Reshaping a nanobody against a Pyrobaculum HEPN domain protein

The surface covered by this nanobody was a mostly helical patch on a HEPN domain-containing protein from Pyrobaculum. It offered aromatic rings and a methionine, a run of acidic side chains, and short stretches of loop. Mutations were tried against it in succession, each on the best design so far, here called the parent sequence. Every structure and every change in binding came from computation, not from measurement.

The target sequence: MTLFYDFLWEAVRRPRIIIEYANQIGINLPPPPEDFYMRLEYVAKAAKLILEIERDDSVFWRSRCIDAKRFYIEASQDLREMGIVLEDFNLC

The starting nanobody: QVQLQESGGGLVQAGGSLRLSCAAAGRTSSILVVGWFRQAPGKEREFVGTMFLSRGRTYYADSVKGRFIISRDNAKNTVYLQMNSLKPEDTAVYYCAAKARGSGPPGEFDYWGQGTQVTVSS

Modelled complex:
């Protein structure tokens, strides 16, 4: 299952969903950028931050972390073609 | 050095379709990303969509998703923008842009075409 992976890709299209998710756990994300490829960087950074803050070593957290890592690697490949380099994921 | 030439603009009735072309010349093997932008009179230039050429991944602005399709023909070094279900709000000058390997500031397109006018009448 890739539920969190699909959620992150949907958030690239509709950033409000990750903003609302973050708010529910006490994270106030900045406004999303209008340029679509900058939304990709935005969601990738948000996903990493969310996983850092929610870390609890449960199988549920680990499952989301694996999904987020997959998203992050794919996003990094596209962003690199625009000259943008993300930090290493390094959570799981 | 990369040169881009848009073509295919014109006048079309609302609900109609139009296909724009972005032909690339010069160091075309260095092109990594092609983007489409548009600018209506009195407005700022806005993002329409992009194609990341190595994996064929495409991204679209919400205002055009489901109506516009980016495709390419590698043999002709050309990227297309198929515009369906056109609305008067789509009226603008359309530009293609390219990001080439190792060029320019991160996150910015380096090469731009001159633009082609699209006019959608009601």
């Amino acid at each position: 299952m890739t539920l969190f992976y699909d959620f992150l890709w949907e958030a690239v299209r509709r950033p409000r969903i990750i903003i609302e998710y973050a708010n529910q756990i006490g994270i106030n994300l900045p406004p999303p950028p209008e340029d679509f490829y900058m939304r990709l960087e935005y969601v990738a950074k948000a996903a990493k931050l969310i996983l850092e803050i929610e870390r609890d070593d449960s199988v549920f957290w680990r499952s989301r972390c694996i999904d987020a890592k997959r998203f992050y690697i794919e996003a990094s490949q596209d962003l690199r073609e625009m000259g943008i380099v993300l930090e290493d994921f390094n959570l799981c | 050095q990369v040169q881009l030439q848009e073509s295919g603009g014109g006048l079309v009735q609302a609900g109609g379709s139009l296909r724009l072309s972005c032909a690339a010349a010069g160091r075309t093997s260095s092109i990594l990303v092609v983007g489409w932008f548009r600018q209506a009179p009195g407005k700022e230039r806005e993002f329409v969509g992009t194609m990341f050429l190595s994996r064929g991944r495409t991204y679209y602005a919400d205002s055009v998703k489901g109506r516009f399709i980016i495709s390419r023909d590698n043999a002709k070094n050309t990227v297309y923008l198929q515009m369906n279900s056109l609305k008067p709000e789509d009226t603008a000058v359309y530009y293609c842009a390219a990001k080439a390997r190792g060029s320019g500031p991160p996150g910015e397109f380096d090469y731009w075409g001159q633009g082609t006018q699209v006019t959608v009448s009601s």

Residues are numbered sequentially along each chain, not by an antibody scheme. The nanobody's three binding loops are CDR1, CDR2 and CDR3, and all mutations were made in the nanobody.

The first design carried Lys99Arg in CDR3, where the lysine rested against the target's Met82. With this mutation, the nanobody likely ranked alongside the parent sequence as a binder. Arginine kept the contact and added hydrogen bonds to the target backbone at Glu81 and Met82, which perhaps only repaid the cost of displacing water. Lysine stayed.

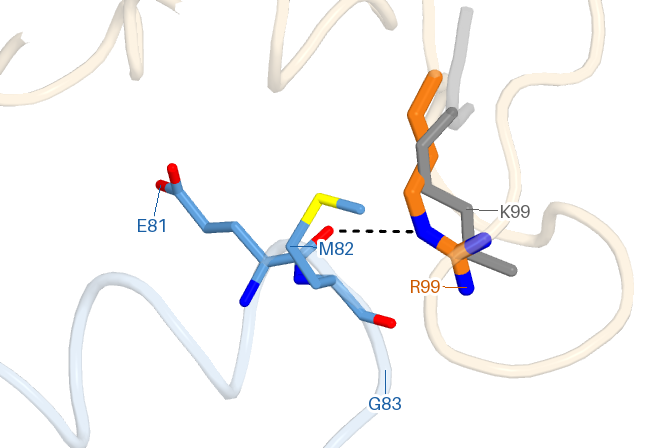
Lys99Arg beside target Glu81, Met82 and Gly83, with the old side chain gray, the new one orange and the target's residues blue. The close-ups each come from a single predicted structure, whose polar contacts are dashed; the description keeps to bonds found in a majority of the models.

Further along CDR3, Pro105Glu replaced a proline that had no lasting contact with the target. The change did not appreciably alter predicted affinity and was set aside. The glutamate only grazed target Met82, probably too little contact to matter.

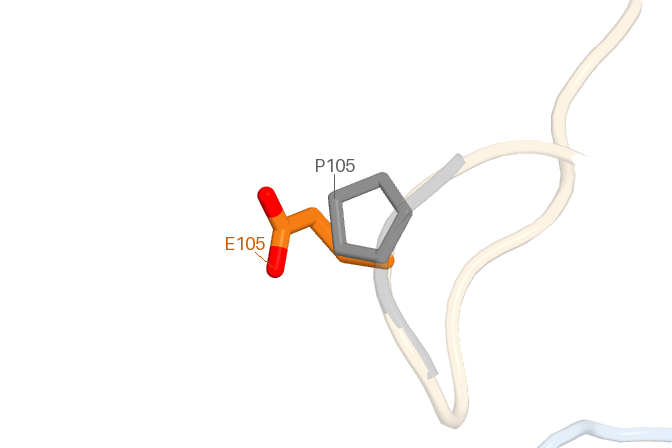
Pro105Glu, with no target residue near enough to be drawn.

Phe52Asn in CDR2 came together with Phe109Val in CDR3. Phe52 lay against target Asp78, Glu81 and Met82, and Phe109 against target Tyr37 and Met82. Grafting the pair onto the parent sequence greatly loosened its modelled grip, and both were dropped. No reliable bound arrangement emerged. Removing both rings plausibly stripped away needed packing, although the blame could not be divided between them.

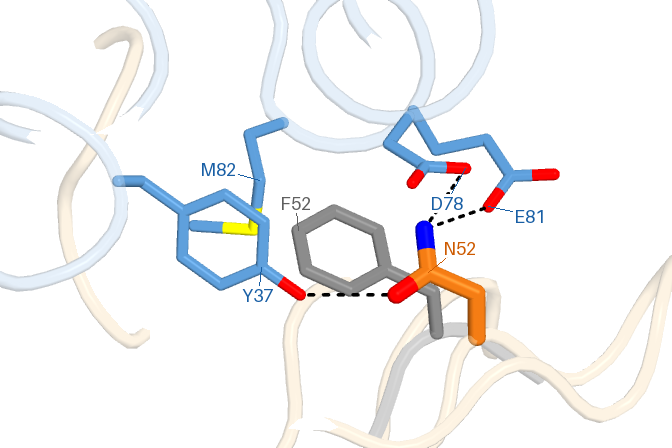
Phe52Asn with target Tyr37, Asp78, Glu81 and Met82.

Another pair combined Val33Phe, at a CDR1 valine touching target Glu81 and Met82, with Phe109Tyr, at the ring beside target Tyr37 and Met82. The combination was predicted to hurt binding badly and was discarded. The nanobody could not be placed on the target with confidence. Both mutations added bulk near the same methionine, so crowding was a possible cause.

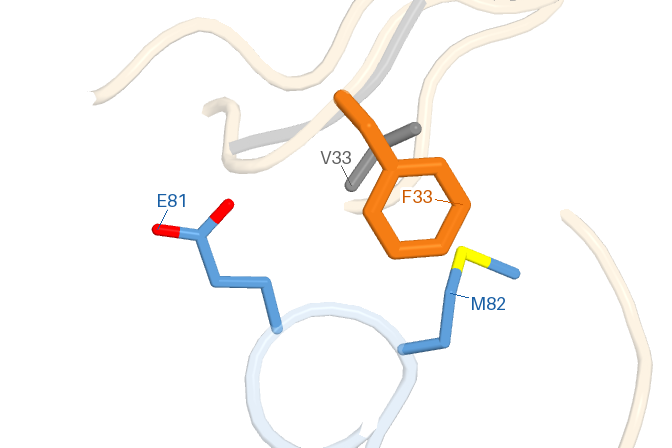
Val33Phe laid onto the parent's pose, with target Glu81 and Met82.

Leu32Ile exchanged a CDR1 leucine, which leaned on target Glu81, for its isomer. The resulting nanobody likely ranked far below the parent sequence, so leucine remained. Its position on the target was uncertain, leaving no contacts to explain so large an effect. Isoleucine branches closer to the backbone, which may have disturbed the shape of the loop.

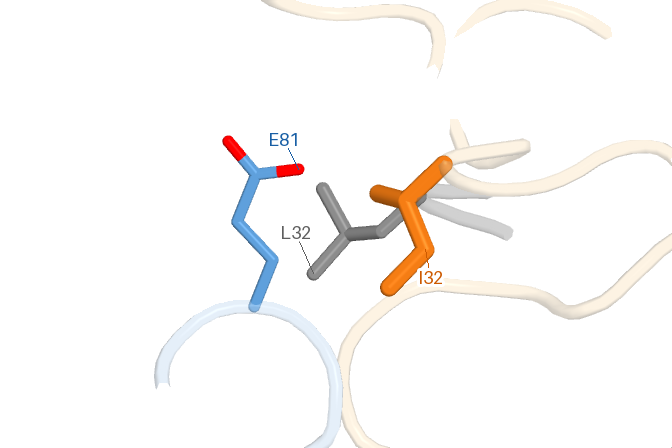
Leu32Ile next to target Glu81.

In CDR2, Arg57His replaced an arginine that touched target Trp9 and formed salt bridges with target Glu74 and Asp78. Computed affinity stayed about the same, and the parent sequence was kept. Histidine packed against Asp78 and hydrogen-bonded to it. The salt bridges thus appeared replaceable, as charge pairs often are when water competes for them.

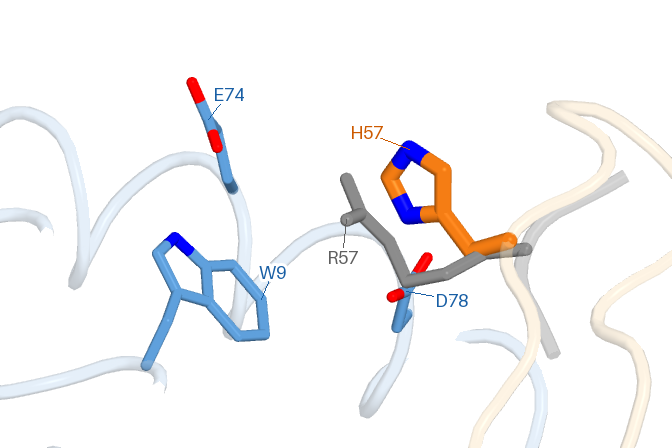
Arg57His with target Trp9, Glu74 and Asp78.

Tyr59Arg altered a CDR2 tyrosine that met target Trp9 and Phe36 and made a hydrogen bond to target Asp78. Putting arginine there weakened the predicted grip severely, and the mutation was rejected. No dependable pose was found. A positive charge might have seemed a match for the aspartate, but the target's two aromatic residues probably needed a ring to pack against.

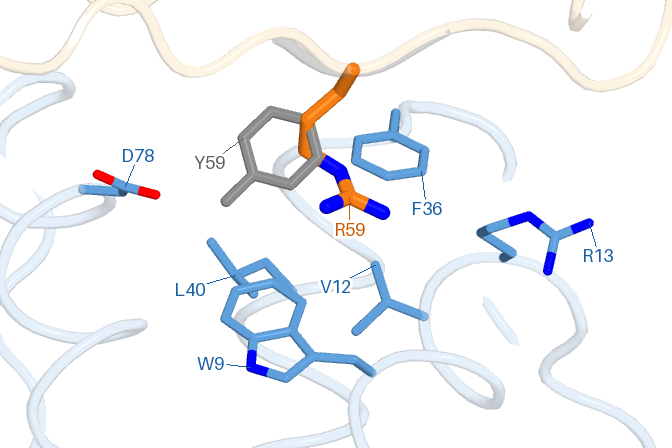
Tyr59Arg laid onto the parent's pose, among target residues including Trp9, Arg13, Phe36 and Asp78.

Val33Leu added a single carbon to the side chain that sat against target Glu81 and Met82. This change was computed to do great harm to binding, and valine was retained. The variant had no convincing placement on the target. Since leucine is also hydrophobic, the likely problem was size or shape in a space that fitted valine closely.

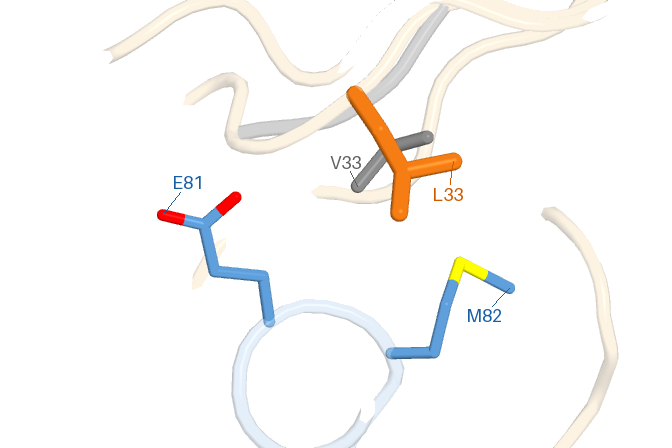
Val33Leu laid onto the parent's pose, beside target Glu81 and Met82.

Leu32His was then paired with Phe109Leu. The CDR1 leucine had contacted target Glu81, and the CDR3 phenylalanine target Tyr37 and Met82. With both mutations, the nanobody likely ranked far above the parent sequence, and it became the new parent.

Each new side chain kept its predecessor's partners, but contacts shifted elsewhere. The nanobody's Val33 reached target Tyr37 and its Thr50 reached target Phe36, while its Phe52 left target Met82 and its Asp62 came near the like charge of target Glu10. A smaller residue at 109 may have let the nanobody settle closer to the target's rings, though neither mutation was tested alone.

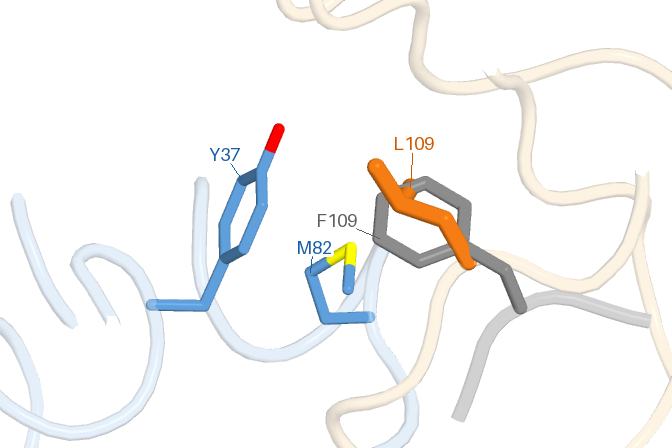
Phe109Leu with target Tyr37 and Met82.

On this new background, Arg101Pro changed a CDR3 residue with no persistent target contact. Predicted affinity was essentially unaltered, and arginine stayed. Proline also remained clear of the target, while the nanobody's Ser54 now bonded to target Glu81 through its backbone instead of its side chain. The loop apparently tolerated a stiffer residue here without profiting from it.

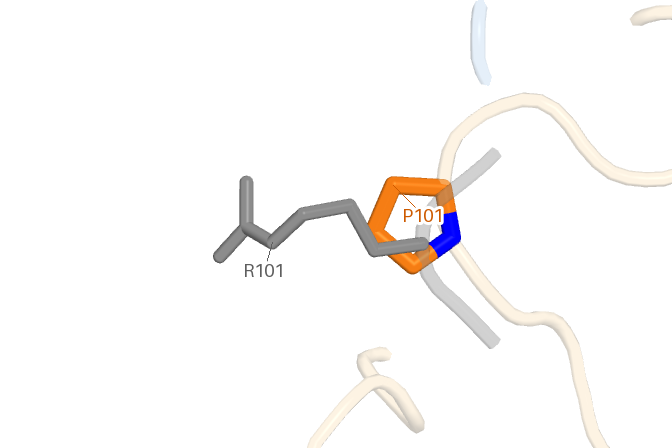
Arg101Pro, with no target residue within drawing distance.

Arg55Tyr in CDR2 was tried with Leu109Gly. Arg55 had packed against and hydrogen-bonded to target Gln77 and formed a salt bridge with target Asp78, while Leu109 touched target Tyr37 and Met82. Grafting these onto the parent sequence sharply loosened its expected grip, and neither was kept. The bound arrangement was unresolved. Glycine would have left a gap in the hydrophobic packing, but the tyrosine could also have contributed.

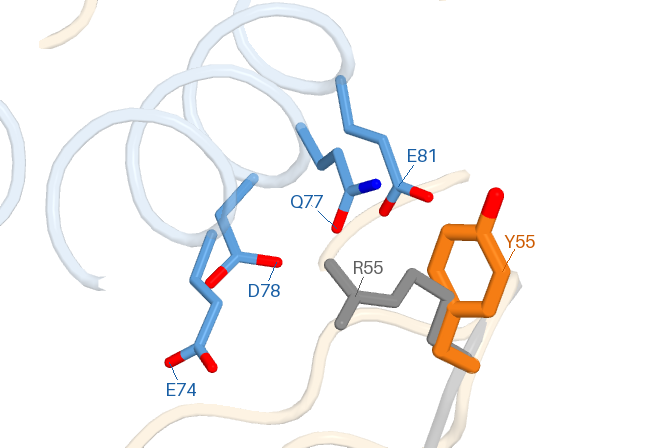
Arg55Tyr laid onto the parent's pose, with target Glu74, Gln77, Asp78 and Glu81.

Phe52Leu replaced the CDR2 ring that by now lay across target Tyr37, Asp78 and Glu81. The change was predicted to hurt binding greatly, so phenylalanine stayed. Leucine held on to Asp78 alone, and the nanobody's Thr50 and Leu109 lost target Phe36 and Tyr37, respectively. New contacts from His32 to the backbone of target Glu81 and from Arg57 to target Trp9 did not compensate. The broad, flat ring probably supported the packing around it as well as making its own.

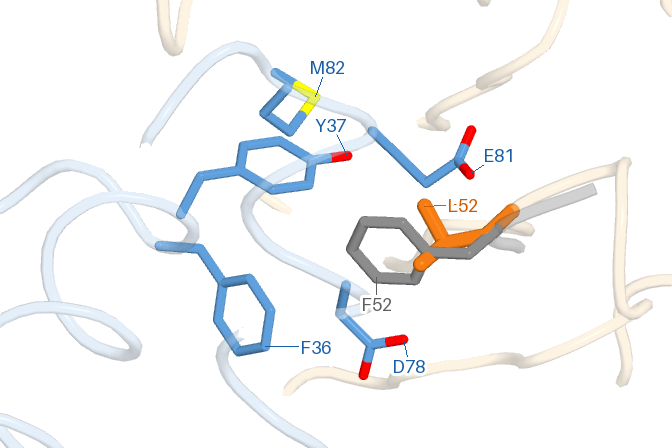
Phe52Leu with target Phe36, Tyr37, Asp78, Glu81 and Met82.

Gly107Phe put a ring on a CDR3 glycine whose backbone was hydrogen-bonded to the backbone of target Met82. This design likely ranked level with the parent sequence and was not adopted. Phenylalanine preserved the bond and reached target Tyr37, Met38, Glu41 and Ile84, while the neighbouring Pro106 traded target Gly83 for Ile84. The contacts did not explain the lack of gain, although losing glycine's backbone freedom may have offset the extra packing.

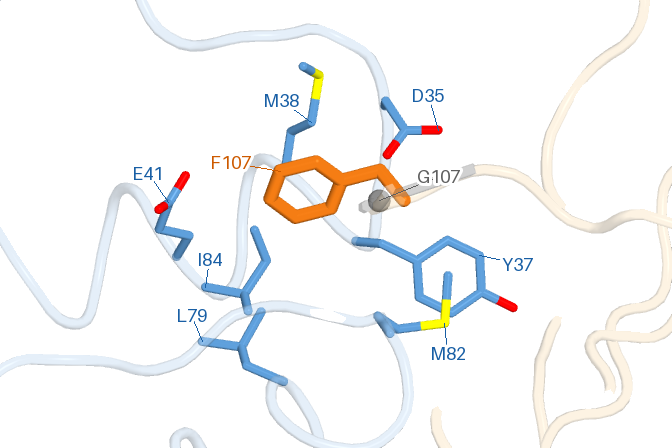
Gly107Phe among target residues including Tyr37, Met38, Glu41, Met82 and Ile84.

His32Ser shortened the CDR1 side chain resting on target Glu81. The mutation increased predicted affinity and joined Leu109 in the parent sequence. Serine still touched Glu81 and also hydrogen-bonded to its backbone, while the nanobody's Ser54 exchanged a side-chain hydrogen bond to that glutamate for packing. A small polar residue seemed to fit best here. The bond was probably not the whole story, since histidine had made one in the Gly107Phe design with no net gain.

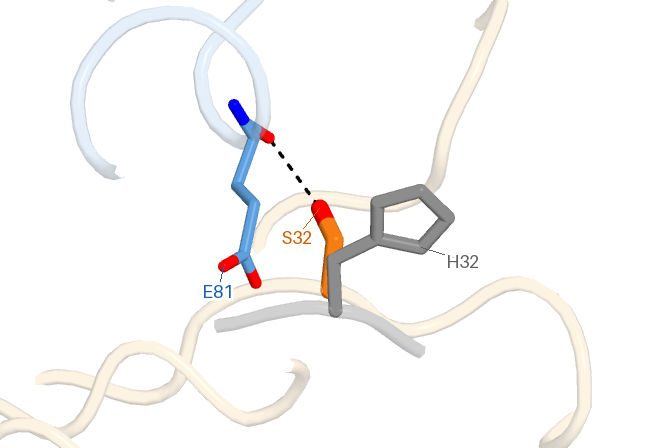
His32Ser next to target Glu81.

Arg55Ser came next, at an arginine that in the current parent lay against target Gln77 and hydrogen-bonded to it. Introducing serine left the modelled grip about the same, and the parent sequence stood. Serine bonded to target Asp78 instead. The nanobody's Arg57 gave up its salt bridge with target Glu74 for hydrogen bonds to that residue's backbone and to Gln77, suggesting that this polar region could swap partners at little cost.

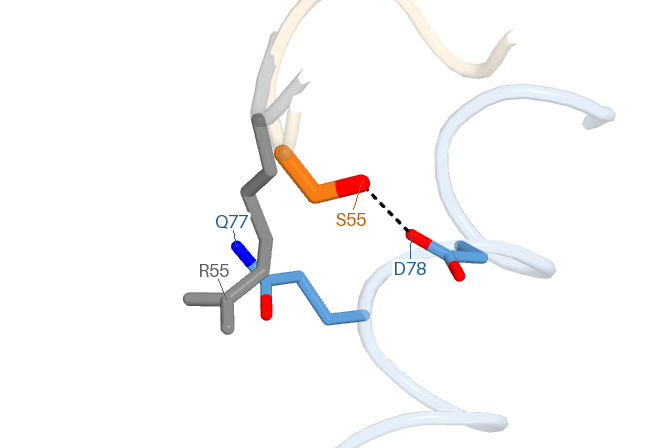
Arg55Ser with target Gln77 and Asp78.

Val33Met was combined with Gly107Trp. The valine now contacted target Tyr37, Glu81 and Met82, and the glycine made its backbone bond to Met82. Together the mutations were predicted to damage binding heavily, and both were dropped. No trustworthy pose was obtained. The earlier single mutations made a larger residue at 33 the stronger suspect, but tryptophan might also have exceeded the room at 107.

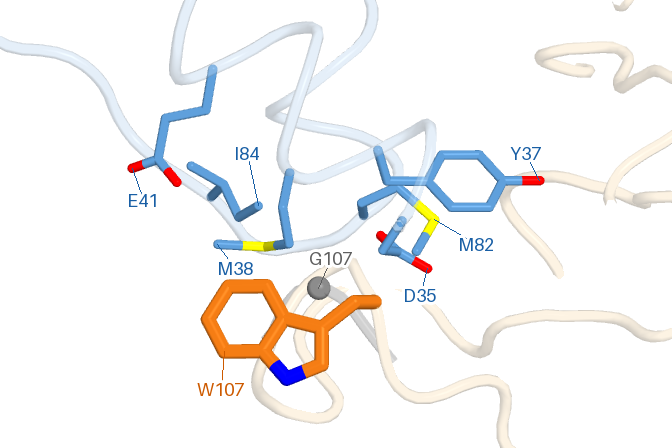
Gly107Trp laid onto the parent's pose, near target residues including Tyr37, Met38, Met82 and Ile84.

Tyr59Phe removed the hydroxyl from a CDR2 ring that touched target Trp9, Phe36 and Asp78 and hydrogen-bonded to the aspartate. With this mutation, the nanobody likely ranked above the parent sequence, which it replaced. Phenylalanine kept Trp9 and Phe36 and let go of Asp78. Taken with Tyr59Arg, this suggested that the ring was the valuable part. The hydroxyl's bond may not have repaid the cost of drawing water away from a charged group.

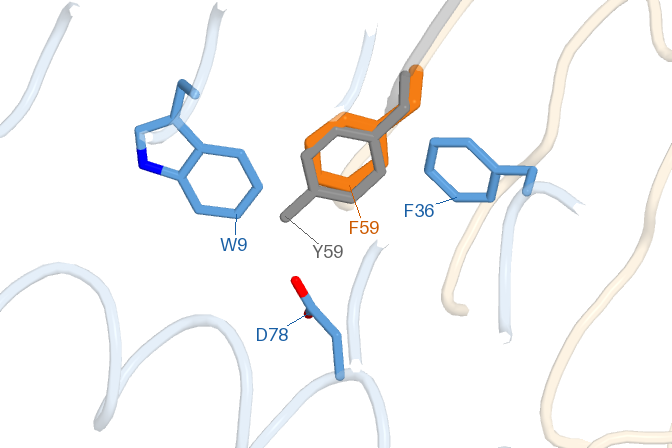
Tyr59Phe with target Trp9, Phe36 and Asp78.

Ser32Lys and Val33Leu changed adjacent CDR1 residues. The serine had touched target Glu81 and bonded to its backbone, and the valine had met target Tyr37, Glu81 and Met82. The pair decreased computed affinity by a large margin and was not kept.

Lysine still touched Glu81 but lacked the hydrogen bond, and leucine retained only Tyr37 and Met82. In CDR2, the backbones of Leu53 and Ser54 lost their bonds to target Glu81, and Phe52 lost target Phe36. Extra bulk in CDR1 may have pushed the neighbouring loop out of position, in keeping with the result for Val33Leu alone, though lysine's share remained unknown.

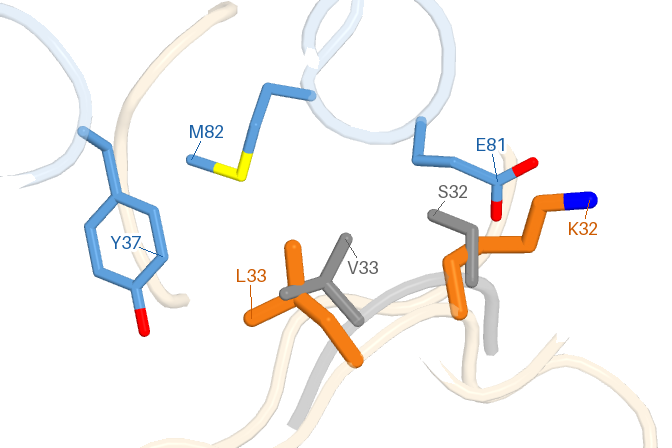
Val33Leu and Ser32Lys with target Tyr37, Glu81 and Met82.

The best design overall was therefore the one that added Tyr59Phe. It differed from the start by Leu32Ser, Tyr59Phe and Phe109Leu, was predicted to bind far better, and had a confidently modelled interface.

Its sequence: QVQLQESGGGLVQAGGSLRLSCAAAGRTSSISVVGWFRQAPGKEREFVGTMFLSRGRTFYADSVKGRFIISRDNAKNTVYLQMNSLKPEDTAVYYCAAKARGSGPPGELDYWGQGTQVTVSS

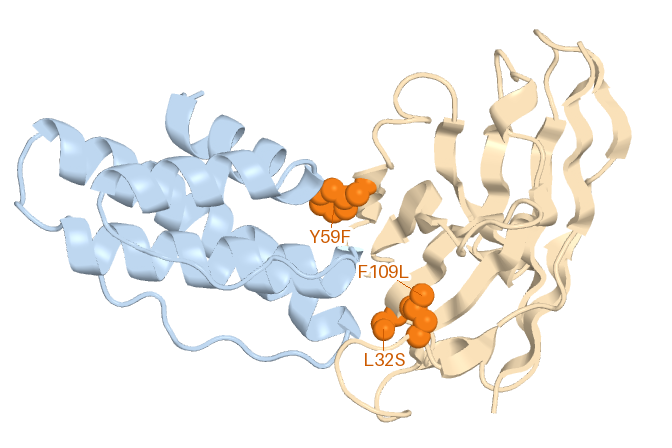
The whole final complex, with the target pale blue, the nanobody pale orange and the side chains that differ from the start as orange spheres.

The predictions favored a binder that fitted closely over the target's Trp9, Phe36, Tyr37 and Met82, with hydrogen bonds to target Glu81 and to the backbone of Met82. On the nanobody, that meant valine at 33, phenylalanine at 52 and an aromatic ring at 59, preferably without a hydroxyl. Position 32 did best with a small polar serine. Position 109 did well with a medium-sized hydrophobic leucine, though its benefit was seen only alongside another mutation.

The predictions were largely indifferent to the single substitutions at nanobody positions 55 and 57, despite the acidic target residues opposite, and gave no reward for extra contacts from 99 or 107. They argued against enlarging Val33, putting isoleucine at 32, or removing the ring at 52 or 59, and less directly against shrinking 109 below leucine. On this surface, they favored side chains that fitted the available space over those that simply offered more charge or more contact.